# A nanobody against a DUF1249 protein, swap by swap

Our target was a DUF1249 domain-containing protein from Rhodanobacteraceae, and the sequence used may be just one domain of it. The site combined helices, strands and loops, with exposed hydrophobic side chains lying beside acidic ones. The binder was a nanobody of 114 residues.

Target sequence: MTTLQLSPERLLSRRFVWLMDLYEENFNRLEKLFSPSTLVPDRYRSSVHDGFDVLLEIVERHAYTTEVRLSYDLLDPATGLHTPSAMLRIYADARVAEATHCLPGRQLVDVLGPFPAARTVVEHRLRMNTFLSRWLDYLSGHGHGTHTLMIDGAAAGADLAAGEEAGAVPGG

Starting nanobody: QVQLVESGGGLVQAGGSLRLSCAASGSKISRHTSGWYRQAPGKQRELVAAINMTNFLYYADSVKGRFTLSRDNAKNTVYLQMNSLKPEDTAVYYCNVRGGKSYWGQGTQVTVSS

Backbone model:
Amino acid sequence: MTTLQLSPERLLSRRFVWLMDLYEENFNRLEKLFSPSTLVPDRYRSSVHDGFDVLLEIVERHAYTTEVRLSYDLLDPATGLHTPSAMLRIYADARVAEATHCLPGRQLVDVLGPFPAARTVVEHRLRMNTFLSRWLDYLSGHGHGTHTLMIDGAAAGADLAAGEEAGAVPGG
Amino acid sequence: QVQLVESGGGLVQAGGSLRLSCAASGSKISRHTSGWYRQAPGKQRELVAAINMTNFLYYADSVKGRFTLSRDNAKNTVYLQMNSLKPEDTAVYYCNVRGGKSYWGQGTQVTVSS
């Protein structure tokens, strides 16, 4: 009987491929849940019976990428920020979605140091994007979908800090 | 649909160099995870090097320091520069691009003689 042997490099290779699969799966989950690729830049709210409201913000849209914030409408009284919260980057042409960080101000270097090994980076990204996958599945399983998503008109611009209001468009 | 055209394989003496090219069409390769796999006779296909959409570079330990993956966005092409080649690098090398599914080239033979 021939047994496939897994070297350390094959294990890391498998984790890397797994991460890429997870990015693709999370794109599909997110598109099925809220279809952010079809939304104009704005803030959205999804409400269901017996659950926290979910906030979805299309932060920026570029030709092939979209930056999205996903959070519960649940403020952490210590920080005044919505929690849990994730920043997502969507690559529409590659059909992937990545959670880039889960809290404002926490960058890869803040978590892993300035020169982390490739294995450490892959494992950290796997954990973060597995959390995203579980969260998206939970939201889908608890009644959230495109049918529950509405523009959050009362919150337009409110996501910005005090004094964050951008200057008026010239000529306006 | 992504379409891939590989080139640059061949026969080379141990210690020599080759540069593999994979020209892509149908999408901008810089926004995809792309890279190279290889398969030697009687072995499973293995990932050699990849670059993802956030420019994270992966190299198999057996090729680190000898192989360099790079991308030319103007030509929509990913390259594998293979230096200090060894007989154990002999394999068919396949370009791979991910975009909803995996797209594969036809493969290019690399043979390293001792």
């Amino acid at each position: 009987m021939t047994t496939l042997q897994l070297s350390p490099e094959r294990l890391l290779s498998r984790r890397f491929v797994w991460l890429m699969d997870l990015y693709e799966e999370n794109f599909n989950r997110l598109e099925k849940l809220f279809s952010p690729s079809t939304l104009v830049p704005d803030r959205y709210r999804s409400s269901v019976h017996d659950g926290f409201d979910v906030l979805l913000e299309i932060v920026e849209r570029h030709a092939y990428t979209t930056e999205v914030r996903l959070s519960y409408d649940l403020l952490d009284p210590a920080t005044g920020l919505h929690t849990p919260s994730a920043m997502l980057r969507i690559y529409a042409d590659a059909r992937v979605a990545e959670a880039t960080h889960c809290l404002p101000g926490r960058q890869l270097v803040d978590v892993l140091g300035p020169f982390p090994a490739a294995r450490t980076v892959v494992e950290h990204r796997l954990r973060m994007n597995t959390f995203l996958s579980r969260w998206l599945d939970y939201l889908s399983g608890h009644g959230h979908g495109t049918h529950t998503l509405m523009i959050d008109g009362a919150a337009a611009g409110a996501d910005l800090a005090a004094g964050e209001e951008a200057g008026a468009v010239p000529g306006g | 649909q992504v379409q891939l055209v590989e080139s640059g394989g061949g026969l080379v003496q141990a210690g020599g160099s080759l540069r593999l090219s994979c020209a892509a069409s149908g999408s901008k390769i810089s926004r995809h995870t792309s890279g190279w796999y290889r398969q030697a006779p009687g072995k499973q296909r293995e990932l050699v090097a990849a670059i993802n959409m956030t420019n994270f570079l992966y190299y198999a330990d057996s090729v680190k320091g000898r192989f360099t993956l790079s991308r030319d966005n103007a030509k929509n092409t990913v390259y594998l520069q293979m230096n200090s080649l060894k007989p154990e690098d002999t394999a068919v090398y396949y370009c791979n691009v991910r975009g909803g599914k995996s797209y594969w080239g036809q493969g290019t033979q690399v043979t390293v003689s001792s």

Residues are numbered sequentially along each chain, not by an antibody scheme. Every structure and every effect on binding described here was predicted by computer, not measured.

Let's begin with a tour of the starting model. A helix near the target's N-terminus presented F16 and M20, followed by the acidic D21 and E24. The nanobody's T33, L47, A50, F56 and Y58 gathered around F16. Its M53 lay against the target's Y23, Y91, V96 and E98, while its R31 and H32 met the loops carrying Y64, D93 and A94. In each round, a script made one swap in the best design so far, and the variant was compared with that design.

## CDR3 and the face around F16

Round 1 tried R98F in CDR3, and computed binding went down sharply. The nanobody's R98 had rested against the target's M20 while forming salt bridges with D21 and E24. The variant could not be placed on the target with confidence, so its contacts were unknown. Phenylalanine might suit a methionine, but it has no charge to offer carboxylates, a likely part of the cost. We kept the starting design.

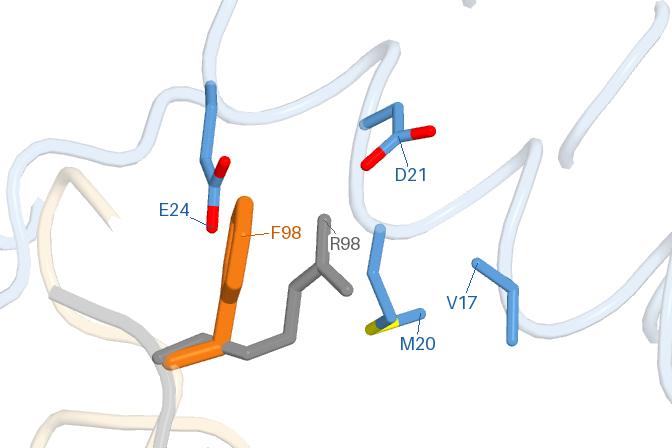
R98F laid onto the earlier pose near the target's V17, M20, D21 and E24, with the old side chain gray, the new one orange and target residues blue. The close-ups each come from a single predicted structure, whose polar contacts are dashed; a bond that most other predictions lack is treated as absent in the text.

In round 2, G100V was predicted to destabilize the complex. This CDR3 glycine had only grazed the target's E24, A94 and R95, and the valine variant had no reliable pose. Glycine takes little room and allows backbone angles that a branched residue resists, and either property may have mattered here. The glycine stayed.

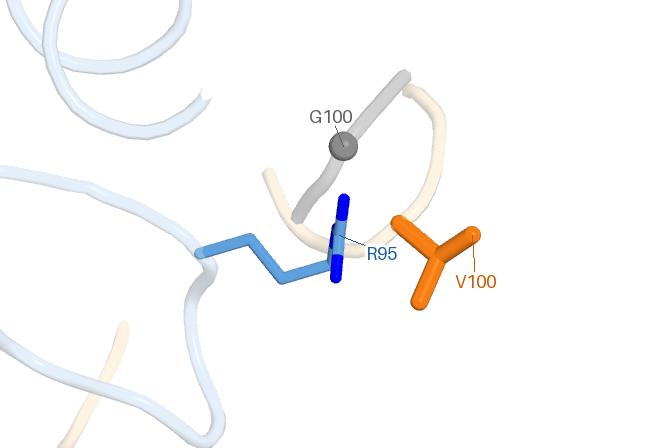
G100V beside the target's R95.

Round 3 brought R98N, with a strongly negative predicted effect. Asparagine can make hydrogen bonds, but it is neutral and much shorter than arginine. It probably could not both cover the target's M20 and reach D21 and E24, although the modelled complex was too uncertain to show this. We set it aside.

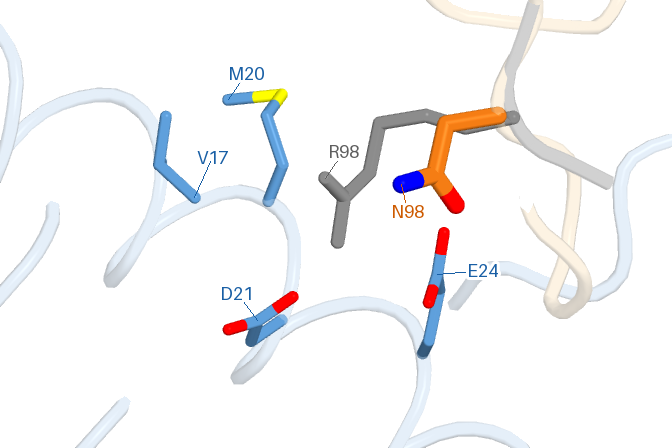
R98N superposed on the earlier pose, with the target's V17, M20, D21 and E24.

With A50L in round 4, the nanobody was predicted to bind far more weakly. A50, at the start of CDR2, had put its methyl group against the target's F16. Why not offer an aromatic ring more hydrophobic surface? No dependable pose emerged to tell us, but several other nanobody residues already surrounded that ring, and there may have been no room for leucine. Alanine remained.

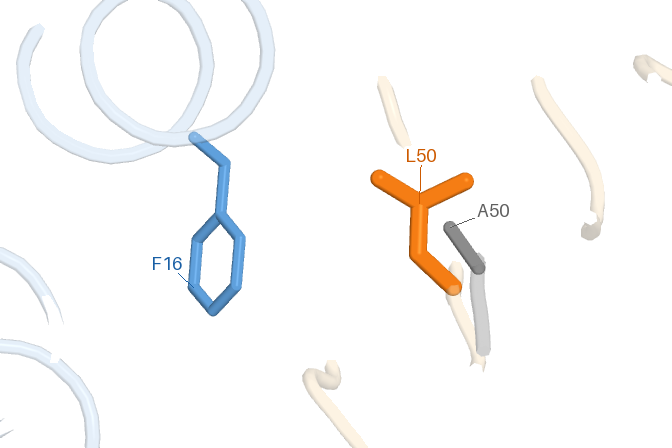
A50L next to the target's F16.

R98Q, in round 5, was predicted to destabilize the complex severely and was dropped. Glutamine reaches farther than asparagine, but its amide still cannot form the salt bridges that arginine had made with the target's D21 and E24. The pose was again unresolved. The added length was apparently no substitute for arginine's charged tip.

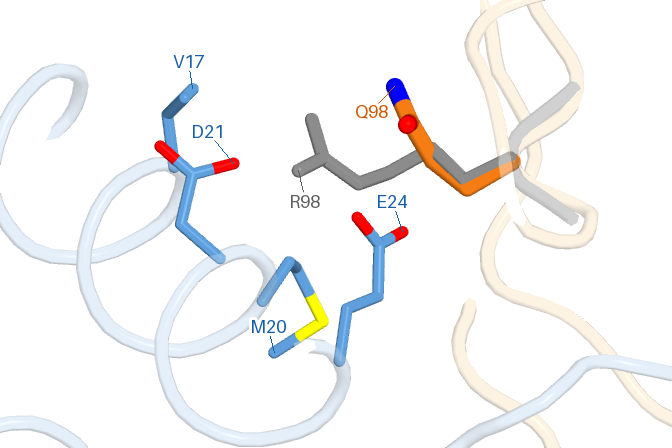
R98Q placed on the earlier pose among the target's V17, M20, D21 and E24.

## The acidic residues and the D93 loop

Round 6 moved to CDR1 with R31W, and computed binding fell. The nanobody's R31 had lain against the target's Y64 and D93, forming a salt bridge with the aspartate. Tryptophan could in principle pair with a tyrosine, but the variant found no convincing placement. Its large, rigid ring may have been a poor partner for D93. The swap was not kept.

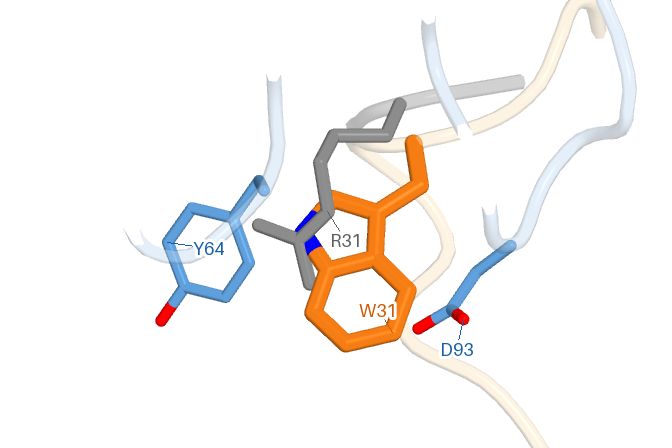
R31W with the target's Y64 and D93.

For R98K in round 7, the predicted effect was large and negative. Notice that lysine preserved the positive charge facing the target's D21 and E24, yet the variant had no trustworthy pose. Arginine's broad, flat guanidinium group can donate hydrogen bonds in several directions, whereas lysine ends in a compact amine. I infer that reach and geometry mattered along with charge. R98 stayed.

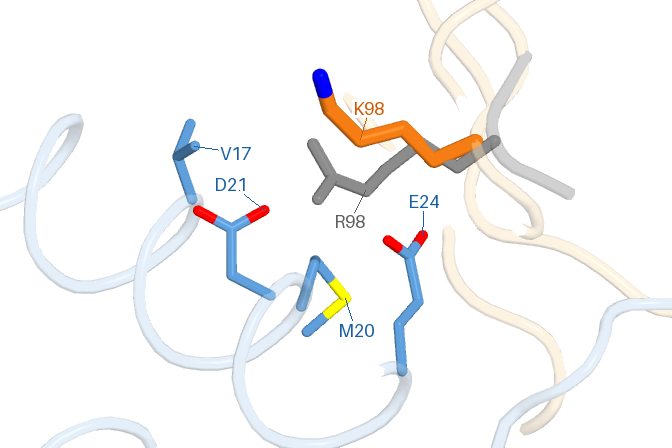
R98K overlaid on the earlier pose, near the target's V17, M20, D21 and E24.

Round 8 tested R31A, which was predicted to bind more weakly. Cutting the side chain back to a methyl group removed the means of pairing with the target's D93, and the position of the variant was uncertain. Together with the tryptophan result, this suggested that neither bulk nor extra space made up for a suitable polar partner. We stayed with the starting design.

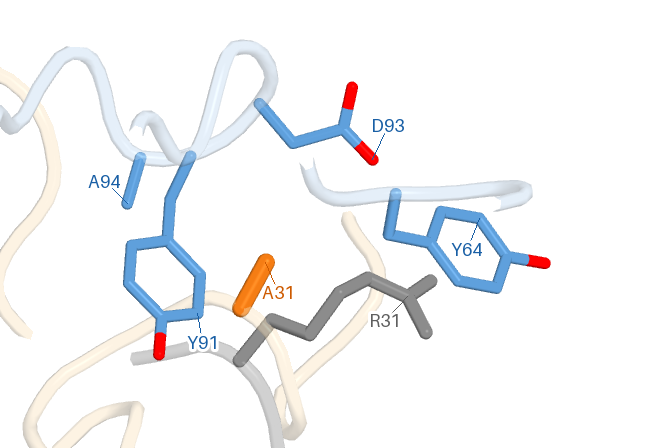
R31A near the target's Y64, Y91, D93 and A94.

G99Y, in round 9, left computed binding about the same. The CDR3 glycine had brushed the target's E24 and A94, and the tyrosine merely brushed D93 instead. Elsewhere, the nanobody's framework residue A60 came to rest against the target's E9. The ring seemed to be tolerated without finding much to hold, and it was not carried forward.

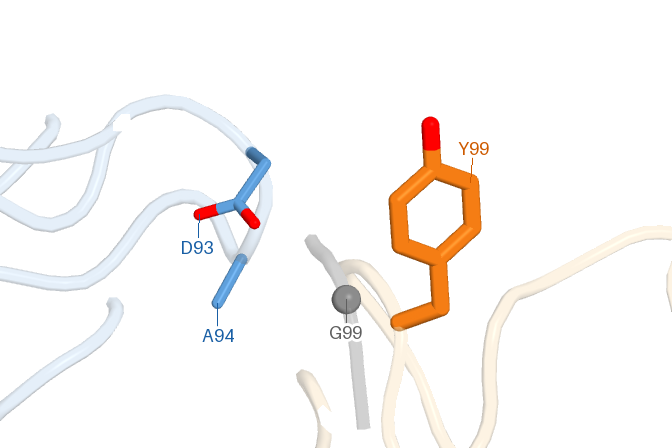
G99Y alongside the target's D93 and A94.

In round 10, R31N was predicted to stabilize the complex. Arginine's salt bridge to the target's D93 became a hydrogen bond from asparagine, and the side chain now lay against Y91 and D93 instead of Y64 and D93. Farther away, the nanobody's T54 gained a hydrogen bond to the target's R125.

So a salt bridge was not required at this position. A compact amide may have fitted the loop better than a long, flexible arginine, while providing a polar contact that alanine lacked and avoiding tryptophan's bulk. The T54 contact may also have contributed. The R31N variant became the best design so far.

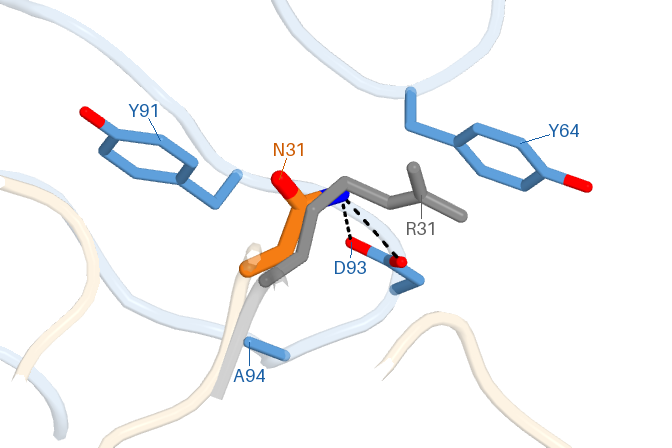
R31N among the target's Y64, Y91, D93 and A94.

Round 11 added G100K to that design, and computed binding dropped steeply. In the R31N model, the nanobody's G100 had made a backbone-to-backbone hydrogen bond with the target's A94. Lysine lost that bond and leaned on the target's R95, bringing positively charged residues together. The contact of the nanobody's N52 with M20 disappeared too, as did the bond from T54 to R125. As with valine, a side chain here may have disturbed the close approach of the loop, so we kept glycine.

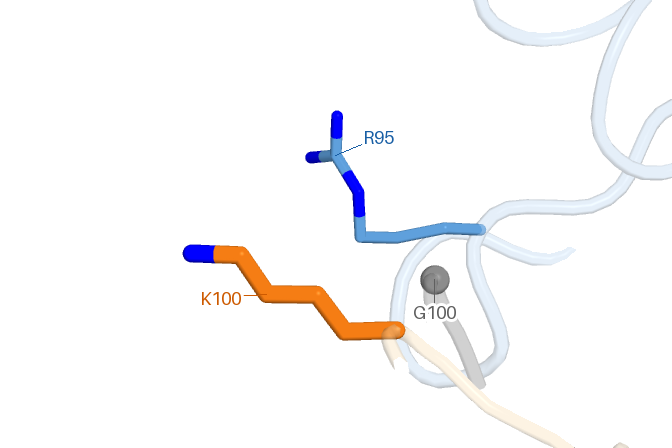
G100K beside the target's R95.

## CDR1, CDR2 and the M20 surface

The predicted effect of S34V, in round 12, was positive. Neither serine nor valine at this CDR1 position touched the target consistently, and the nanobody's G100 actually lost its backbone hydrogen bond to the target's A94. The contacts therefore did not explain the gain. This position commonly points into a nanobody's core, where valine might support the loop better than serine, but that is conjecture. The best design so far now carried R31N/S34V.

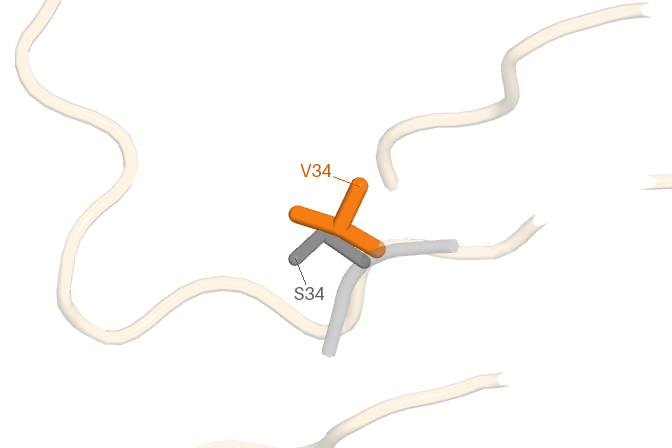
S34V, with no target residue close enough to be drawn.

Round 13 tried Y58E, and the variant was predicted to bind much more weakly. The nanobody's Y58, in CDR2, had covered the target's L12, S13 and F16. Glutamate replaced a broad aromatic surface with a negative charge, facing a largely hydrophobic patch not far from the target's acidic E9. Either change could have hurt, and without a credible pose we could not separate them. Tyrosine was retained.

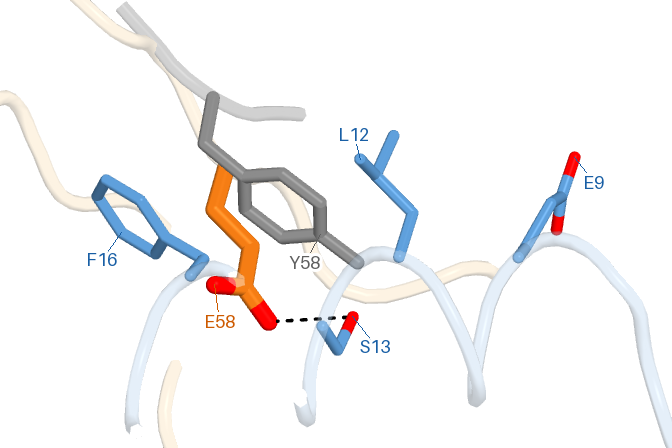
Y58E facing the target's E9, L12, S13 and F16.

Computed binding also went down a long way with T33L in round 14. The nanobody's T33 had touched both F16 and M20 on the target helix. Leucine looks like a good chemical match for those residues, but it is longer than threonine and branches at a different point. The pose was left in doubt, and my reading is a problem of fit, like the one suspected for A50L. T33 stayed.

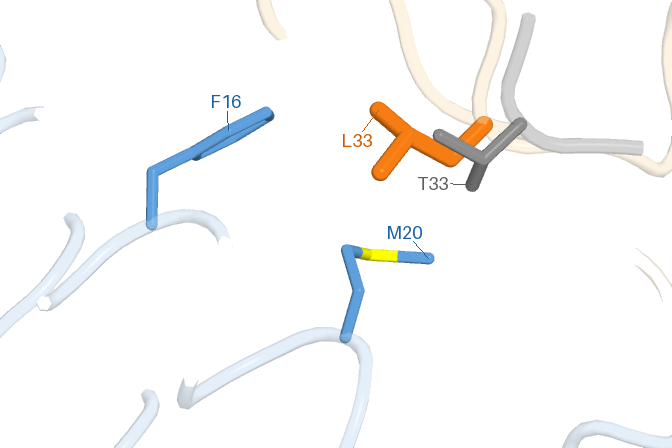
T33L next to the target's F16 and M20.

N52F, in round 15, was predicted to destabilize the complex greatly. The nanobody's N52, in CDR2, had sat against the target's M20, and the phenylalanine variant could not be positioned reliably. The ring may have crowded the helix, or the loop may have depended on asparagine's amide to hold its shape. We discarded the swap.

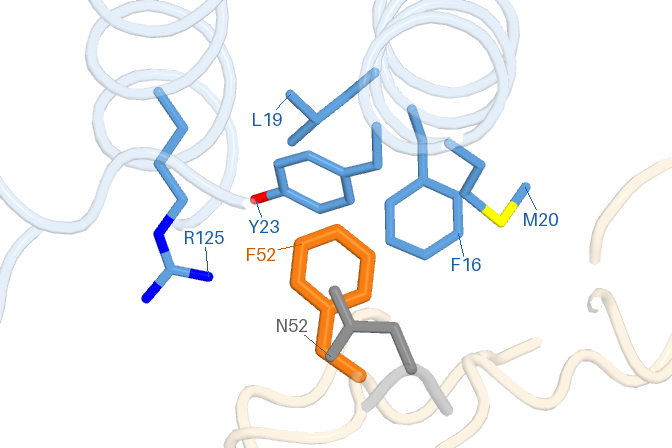
N52F with the target's F16, L19, M20, Y23 and R125.

## The CDR3 and CDR2 contacts

Round 16 repeated G100K, now on the R31N/S34V design, and the predicted effect was strongly negative. This time the glycine had only skimmed the target's A94 and R95, and the lysine variant gave no secure pose. Since there was no steady backbone hydrogen bond to lose, that bond could hardly be the whole story. A need for glycine's small size or flexibility would fit the valine result and both lysine results. G100 remained.

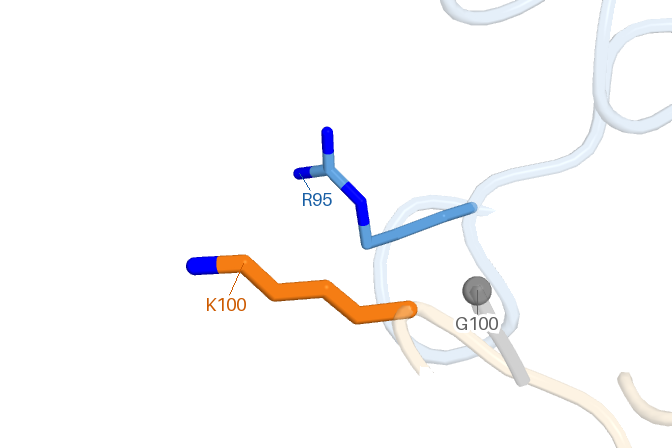
G100K on the R31N/S34V design, near the target's R95.

R98K returned in round 17, and computed binding once more fell heavily. Arginine had still been lying on the target's M20 and pairing with D21 and E24, while the lysine variant again lacked a reliable placement. The swaps in CDR1 had apparently done nothing to relax the preference for arginine, which we kept.

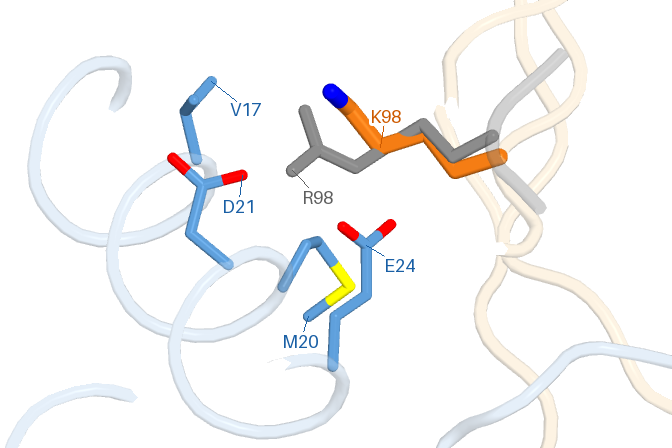
R98K laid onto the R31N/S34V pose, with the target's V17, M20, D21 and E24.

In round 18, N52L was predicted to bind far more weakly. Where asparagine had touched the target's M20, leucine touched F16. The nanobody's F56 lost its contacts with F16 and V122, and its Y58 lost contact with S13. New hydrogen bonds appeared, from the nanobody's S62 to the target's E9 and between the backbones of its G100 and the target's A94, but they evidently did not compensate. Leucine seemed to displace the neighbouring aromatic residues, which would also fit the crowding suspected for phenylalanine. The swap was not adopted.

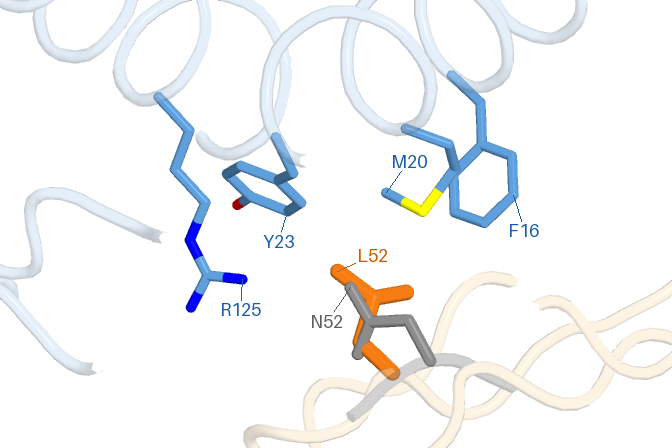
N52L among the target's F16, M20, Y23 and R125.

## The whole interface

The best design overall carried R31N/S34V. It was predicted to bind far more tightly than the starting nanobody, although confidence in the modelled interface was only moderate.

Final nanobody: QVQLVESGGGLVQAGGSLRLSCAASGSKISNHTVGWYRQAPGKQRELVAAINMTNFLYYADSVKGRFTLSRDNAKNTVYLQMNSLKPEDTAVYYCNVRGGKSYWGQGTQVTVSS

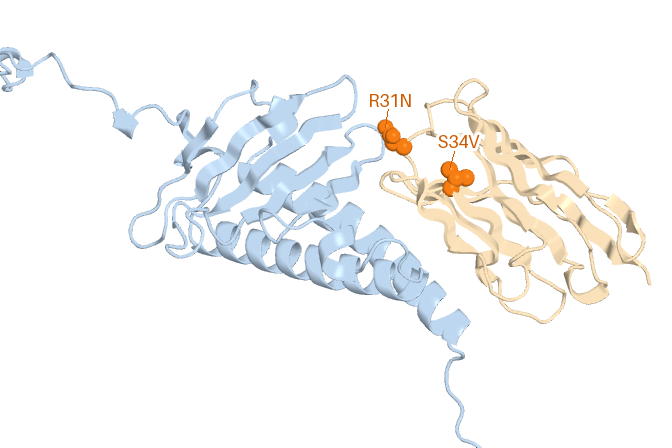
The final complex, with the target pale blue, the nanobody pale orange and the side chains changed by R31N/S34V shown as orange spheres.

So what did this target want? Around its F16 and M20, the predictions favored compact residues at nanobody positions 33, 50 and 52, namely threonine, alanine and asparagine, with aromatic Y58 covering L12, S13 and F16. The nanobody's L47 and F56 also met F16, with F56 extending to A118, V121 and V122. Its M53 lay against Y23, Y91, V96 and E98, and its H32 against A94. Those residues were never swapped, so their support came from modelled contacts alone.

The acidic parts of the target called for different partners. The predictions favored arginine at nanobody position 98, spanning M20, D21 and E24, but a small neutral amide at position 31, hydrogen bonding to D93. They also favored glycine at 100 and valine at 34, away from direct contact, while position 99 accepted tyrosine without benefit.

By these predictions, the things to avoid were larger hydrophobic side chains at 33, 50 and 52, an acid at 58, tryptophan or alanine at 31, added bulk at 100, and replacing R98, even with lysine.